Mutating a minibinder against lipoprotein LpqN

The target was lipoprotein LpqN from Nocardioides, possibly a single domain of it: MTTTRRARVTGVATALLVAASMLSGCGGNDAVADPPASSGSSPSGSSPASPSPSVEPASGGLLDTATASVNAPQGWPVTTLVKNQTVDAVPDNGLSVVGLSVISAFGAKPSLQQMARLDIRTGSYTHGQVMPETQLAGEPAFHVHGMATIGTTYDAYGLEHDGYVVTVVFKLHNTLRNPQEIIDSVLATVQLK

The starting design was a 63-residue minibinder: MYDDDDDVRFYLAKDEKGNKYAIVYFEDDGLWYANSPEGPPKNPIVDVEELTKEEYLEAVKSL

Predicted structure:
């Protein structure tokens, strides 16, 4: 923990204010954007009927944010931690977590490698390793693996959607018999809005 | 570039409407990320405080 934060605030505060002014300000007194709150909602993409997957999709409660949703494992209580942004499901013993979170990226669109780096640098886990690229909702996605605590692994899967980094997080205690089945079943239910 | 902490900075920003943003900035590639129920900043930012990583993580919990 450093104690020099006030000195850095001065230089970066100026850059951040300019960036935010440009984002808001293409004229901060503009008639704003009345445009388009009604951005094209995608057509309601009801899940099409599909052949049975090799793993059953998770059937628990919905973890829902502004940008994506996913179903928890059956029987795991769902709690919204930050409205529209962070939702967790935690089994009754409290030892494991499935989470869905979103963070907006602004300026440039990040690559999968940059998003994996974001997860490693901001996550509460150790020994983060970028794993081979995978898929999430049929789209290319990053995978990061690490250690949440002794006996509990960390896995995150994520991608960029509509300006947000969407991340599904698994902190799975080693007493679970079927951790990869839990991961696969939850990821099978990811929907991007 | 996954083992070096000195190229990332964290901030708490507030706009003129009172919305708070927990910010991650990567100096080397110029990428900004904003953690906020309101999404990316839409109003002029009027206050910025640099945070440690631990302070950022705590700020995110209280958004």
């Amino acid at each position: 923990m450093t104690t020099t934060r006030r000195a850095r605030v001065t230089g970066v505060a100026t850059a951040l204010l300019v960036a935010a002014s440009m984002l808001s300000g293409c004229g901060g007194n503009d008639a704003v954007a009345d445009p388009p709150a009604s951005s094209g909602s995608s057509p309601s993409g009801s899940s099409p009927a599909s052949p049975s997957p090799s793993v059953e999709p998770a059937s628990g409660g919905l973890l829902d944010t502004a940008t994506a949703s996913v179903n928890a494992p059956q029987g795991w209580p769902v709690t919204t931690l930050v409205k529209n942004q962070t939702v967790d499901a935690v089994p009754d013993n409290g030892l494991s977590v499935v989470g869905l979170s979103v963070i907006s990226a602004f300026g440039a669109k990040p690559s999968l490698q940059q998003m994996a780096r974001l997860d490693i640098r901001t996550g509460s886990y150790t020994h983060g390793q970028v794993m081979p690229e995978t898929q999430l909702a049929g789209e290319p996605a990053f995978h990061v693996h690490g250690m949440a605590t002794i006996g509990t692994t960390y896995d995150a899967y994520g991608l960029e959607h509509d300006g947000y980094v969407v991340t599904v997080v698994f902190k799975l205690h080693n007493t679970l018999r079927n951790p990869q089945e839990i991961i696969d079943s939850v990821l099978a239910t990811v929907q991007l809005k | 570039m996954y083992d070096d902490d000195d190229d990332v900075r964290f901030y708490l920003a507030k706009d003129e409407k009172g919305n708070k943003y927990a910010i991650v900035y990567f100096e080397d590639d110029g990428l900004w990320y904003a953690n906020s129920p309101e999404g990316p900043p839409k109003n002029p930012i009027v206050d910025v405080e640099e945070l440690t990583k631990e302070e950022y993580l705590e700020a995110v919990k209280s958004l």

All structures and binding effects here are model predictions, so experiments might show something different.

1. Variant R9->L + F26->M + A34->S + N35->I had higher predicted affinity than the starting design and became the current lead. Binder R9 had sat near target R8, so leucine plausibly removed a charge repulsion. In the binder's third strand, I35 reached target Q85 as well as I103, and S34 kept the backbone hydrogen bond to target S104. M26 met the same target residues as the old phenylalanine: R117, L118 and R121. No single mutation could be credited.

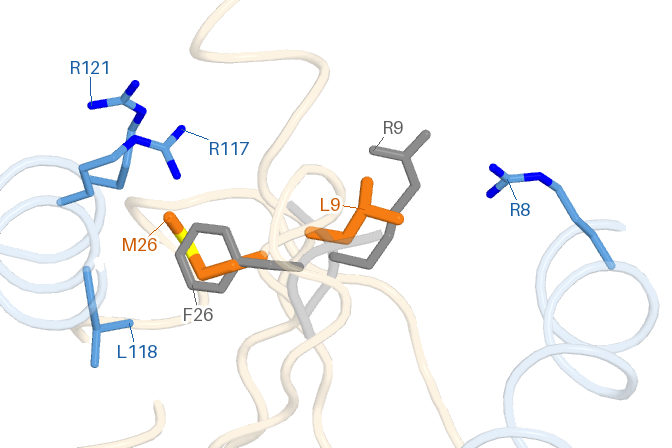
F26->M and R9->L near target R8, R117, L118 and R121, with old side chains gray, new ones orange and target residues blue. In every panel, a dashed line is a polar contact in that particular model; only those that persist from model to model count as bonds in the text.

2. The binder with D4->E + Y33->H was expected to bind far less avidly than the current lead, and could not be placed reliably on the target. Its loop residue D4 had only grazed target R121, whereas Y33, in the third strand, had rested against target I103, A105, L118 and V165. A smaller, more polar histidine probably suited that hydrophobic patch poorly.

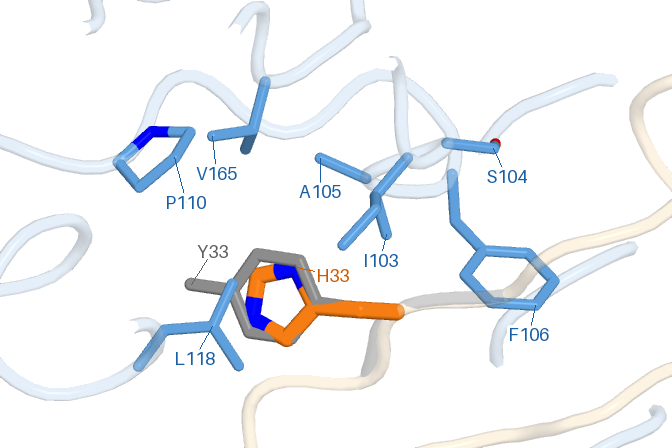
Y33->H, overlaid on the earlier pose, among target I103, A105, L118 and V165.

3. The Y11->A + P37->F + K53->R + L57->I mutant fell far short of the current lead in predicted binding, with no dependable pose. Binder Y11 had touched target V12, P37 had touched V82, and L57 had brushed T122 and S124. From the binder's helix, K53 had hydrogen-bonded to the backbone of target R121 and G123. Losing the aromatic ring or disturbing those bonds could have been costly.

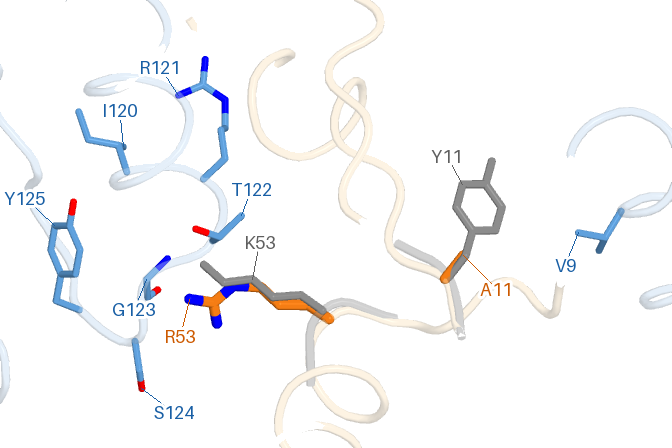
K53->R and Y11->A, overlaid on the earlier pose, with target V9, R121, T122 and G123.

4. L9->Q + P40->E + S62->K was predicted to benefit binding, and this mutant became the current lead. Binder positions 9 and 62 made no lasting target contact before or after. Loop residue P40 had simply leaned on target S104, while glutamate added hydrogen bonds to S104 and the backbone of F106. Those bonds offered one explanation, although all three mutations arrived together.

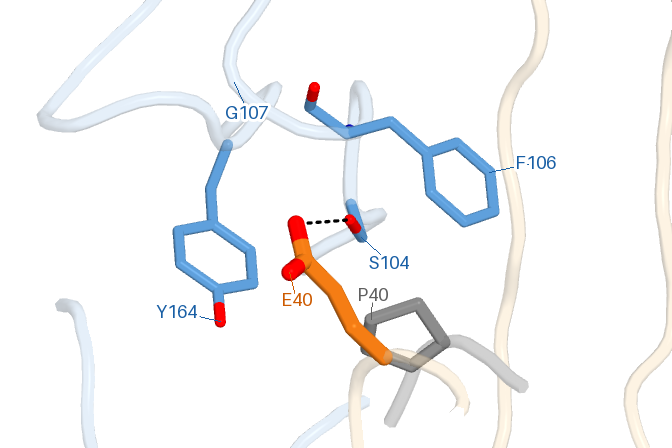
P40->E beside target S104, F106, G107 and Y164.

5. Variant Y11->F + A13->V + E40->P had much lower computed affinity than the current lead. Proline gave up the hydrogen bonds of binder E40 but still touched target S104 and F106. In the binder's first strand, residue 11 shifted from target L16 to V12, and the new V13 just brushed L16. These modest changes did not clearly explain so large a drop.

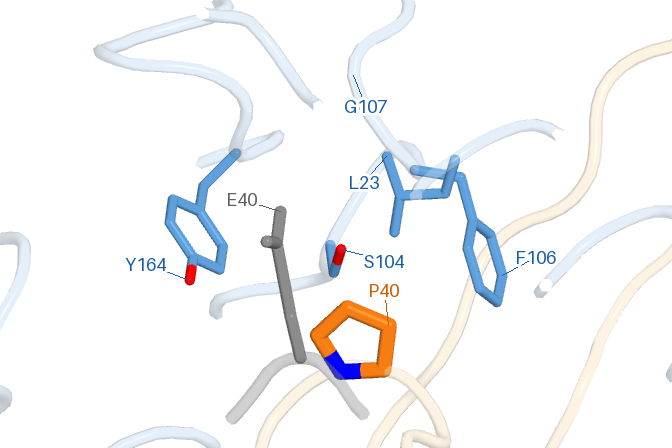
E40->P with target L23, S104 and F106.

6. The binder with Y11->F + E40->P was expected to bind about as avidly as the current lead, which stayed in place. Binder F11 met target V12 and A13, and P40 touched target S104 without a hydrogen bond. The glutamate's bonds therefore looked dispensable here. Comparison with mutant 5 singled out binder A13->V as harmful in this background, perhaps because a branched side chain crowded the fold.

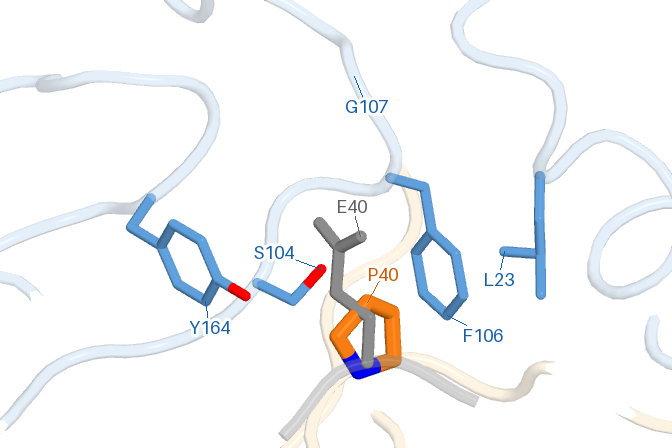
E40->P near target S104, F106, G107 and Y164.

7. In predicted binding, the Y25->W + S34->D + G39->F + P41->V mutant greatly underperformed the current lead, and its position on the target was uncertain. Binder S34 had paired with the backbone of target S104 and, like P41, lain against target F106. Aspartate may have been unwelcome beside that ring. Binder Y25 and G39 had little or no target contact, but replacing a glycine and a proline could have reshaped their loop.

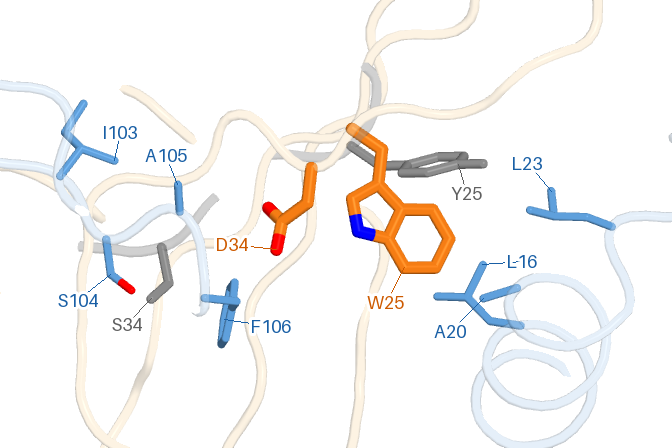
S34->D and Y25->W, overlaid on the earlier pose, with target L16, S104 and F106.

8. Y11->F + M26->F was modelled as detrimental to binding relative to the current lead. Binder F11 again traded target L16 for V12, while F26, in the second strand, retained target R117, L118 and R121. Nearby, binder D29 gained a hydrogen bond to target Q114, so the contacts did not account for the loss. Flexible methionine may have fitted better than a rigid ring, but that swap was not tested alone.

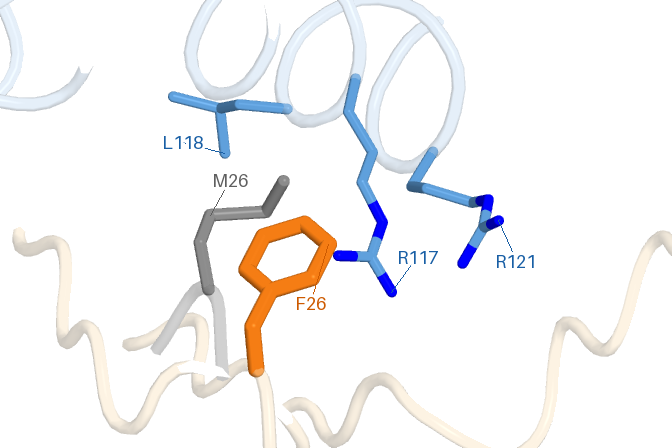
M26->F against target R117, L118 and R121.

9. Variant F10->Y + D28->M + L31->F + I35->K had far lower predicted affinity than the current lead and no trustworthy pose. Methionine could not keep the salt bridge from binder D28 to target R117. The other mutations added a hydroxyl, bulk and a positive charge where the binder had touched target T122, P110 and Q85, respectively. Any of these might have contributed.

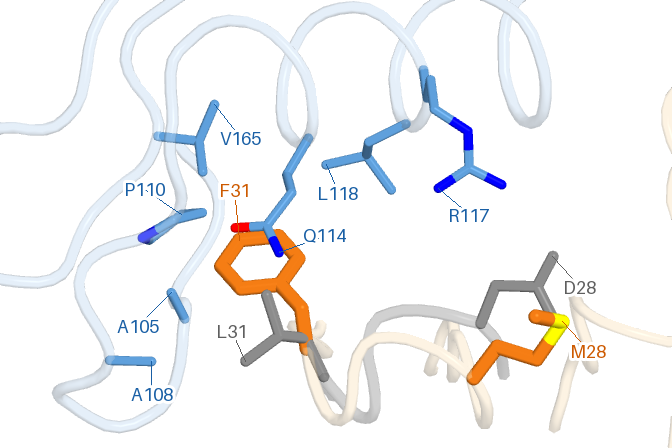
L31->F and D28->M, overlaid on the earlier pose, near target P110, Q114 and R117.

10. The binder with D5->E + D7->E + L31->F + E40->M was expected to bind much less avidly than the current lead, and no convincing complex emerged. Binder D7 had formed a salt bridge with target R121, which D5 had only skimmed. Glutamates preserved the charge but changed the reach. Phenylalanine may have crowded target P110, and methionine lacked the hydrogen-bonding carboxylate of binder E40.

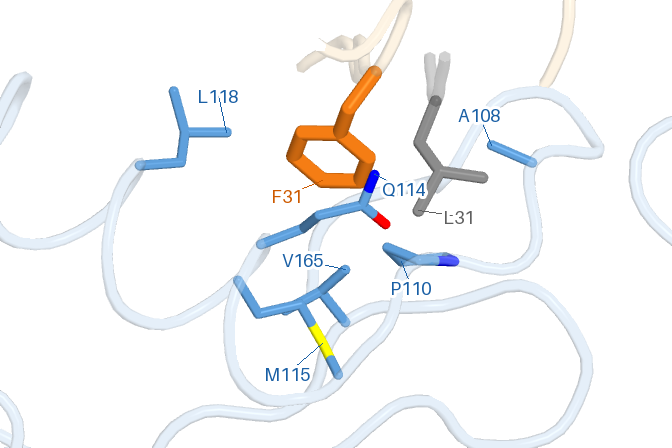
L31->F with target A108, P110, Q114 and L118.

11. The D7->Y + M26->Q + S34->Q mutant trailed the current lead by a wide margin in modelled binding, and its placement was unresolved. Tyrosine removed a negative charge that had paired with target R121. The glutamines put a polar group where binder M26 had met target L118, and a longer side chain where S34 had met target F106. Each was a plausible mismatch.

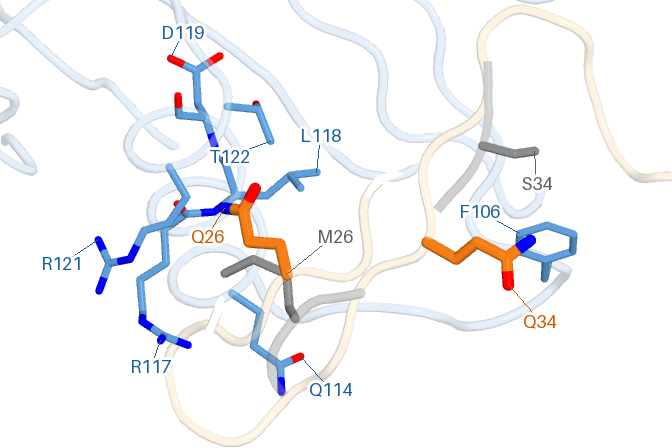
S34->Q and M26->Q, overlaid on the earlier pose, with target F106, R117, L118 and R121.

12. D7->E + E40->D + P41->D was predicted to be strongly detrimental relative to the current lead, and the binder shifted on the target. Its E7 kept the salt bridge to target R121. The shorter D40, however, lost its hold on target S104 and F106, while D41 set a charge against F106 in place of a nonpolar proline. This loop seemed the likelier source of trouble.

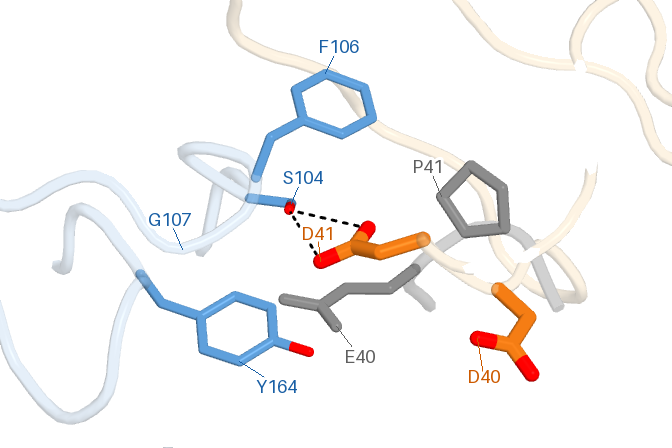
E40->D and P41->D beside target S104, F106 and G107.

13. Variant F10->M + S36->L + V48->M had much lower computed affinity than the current lead, with no credible binding arrangement. Binder F10 had touched target T122, and S36 had lightly met target V82, K83 and Q85. In the fourth strand, V48 had nestled against A13 and L16 of a target helix. All three replacements were hydrophobic, suggesting that shape mattered as well as greasiness.

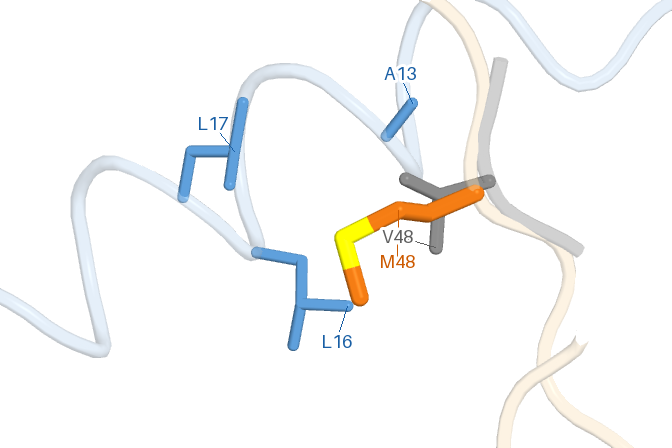
V48->M, overlaid on the earlier pose, beside target A13, L16 and L17.

14. The binder with F10->Y + M26->F + Y33->Q + S34->Y was expected to bind far less avidly than the current lead, and its pose was unreliable. Glutamine withdrew the ring that had covered the hydrophobic patch around target I103 and L118. The other mutations added bulk near target T122, R121 and F106. Disruption of the binder's third strand was a reasonable, unproven explanation.

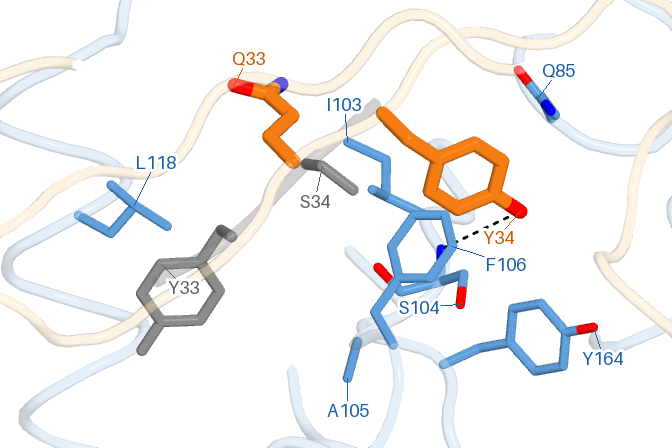
S34->Y and Y33->Q with target I103, S104, F106 and L118.

15. The Y11->F + A22->V mutant outperformed the current lead in predicted binding and replaced it. Binder residue 11 moved from target L16 to V12, while position 22, in the second strand, had no persistent target contact either way. Elsewhere, binder Y56 gained a hydrogen bond to the backbone of target T122, and D7 and L31 settled against target R121 and Q114. Earlier mutants carrying Y11->F had not improved, so valine may have helped through the binder's internal packing, though it was never tried alone.

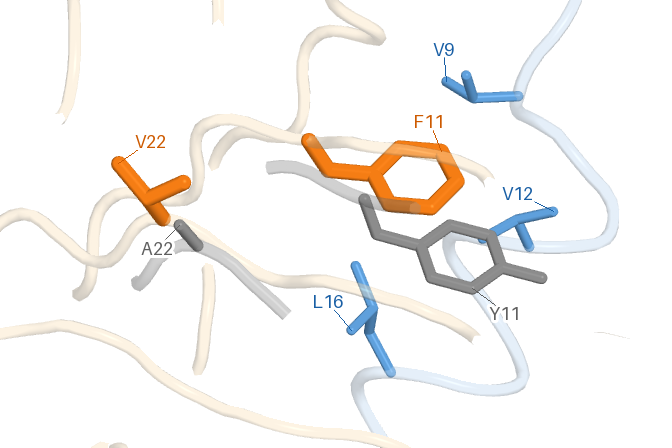
Y11->F and A22->V with target V9, V12 and L16.

16. F11->R + I23->P + E50->Y + L63->V was modelled as highly detrimental relative to the current lead, leaving the complex poorly defined. Binder F11, I23 and L63 had made hydrophobic contacts with target V12, L16 and V82, and E50 had met target R5 and V9. Proline probably disturbed the binder's second strand, and adding arginine while removing glutamate may have been unfavorable near target R5 and R8.

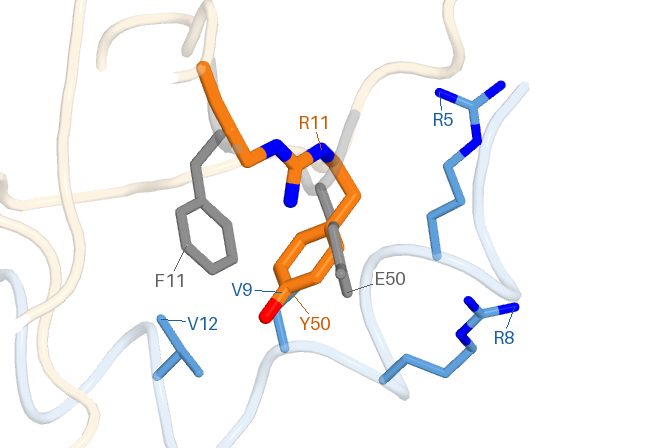
F11->R and E50->Y, overlaid on the earlier pose, near target R5, R8, V9 and V12.

17. Variant D4->H + Y33->L + Y56->I + L63->F had far lower predicted affinity than the current lead and could not be positioned with confidence. Binder D4 had made a backbone hydrogen bond to target R121, and L63 had touched target V82. Isoleucine lacked the hydroxyl of binder Y56, which had bonded to target T122. Leucine, though hydrophobic, may have covered less of the target than Y33 had.

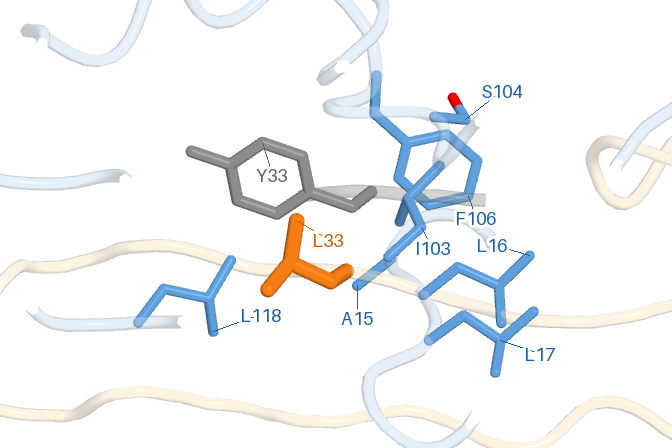
Y33->L with target L16, I103, F106 and L118.

The best design was mutant 15, with far better predicted binding than the start. It carried R9->Q + Y11->F + A22->V + F26->M + A34->S + N35->I + P40->E + S62->K.

Its sequence was: MYDDDDDVQFFLAKDEKGNKYVIVYMEDDGLWYSISPEGEPKNPIVDVEELTKEEYLEAVKKL

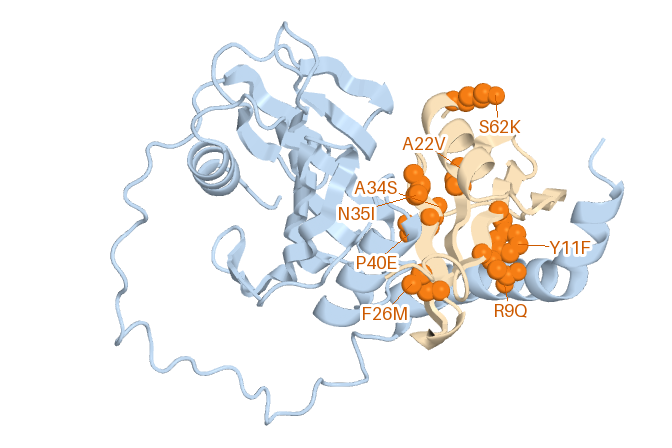
The final complex, with the target pale blue, the binder pale orange and side chains that differ from the start as orange spheres.

Against this target, the predictions favored a binder strand paired with the backbone of target S104 through a small residue at position 34. Beside it, binder Y33 covered target I103, A105, P110, L118 and V165, while W32 and P41 met target F106. Nonpolar binder residues 11, 23 and 48 lined the target helix around V12 and L16, and M26 lay against target L118. Acidic binder residues 7, 29, 49 and 55 matched target R121, R117 and R5, while K53 and Y56 hydrogen-bonded to the target backbone around T122.

The predictions disfavored valine at binder position 13 and, with less certainty because mutations came in groups, replacing Y33, enlarging L31, putting bulk or charge at 34, making 41 acidic, or placing positive charge near target R5 and R8.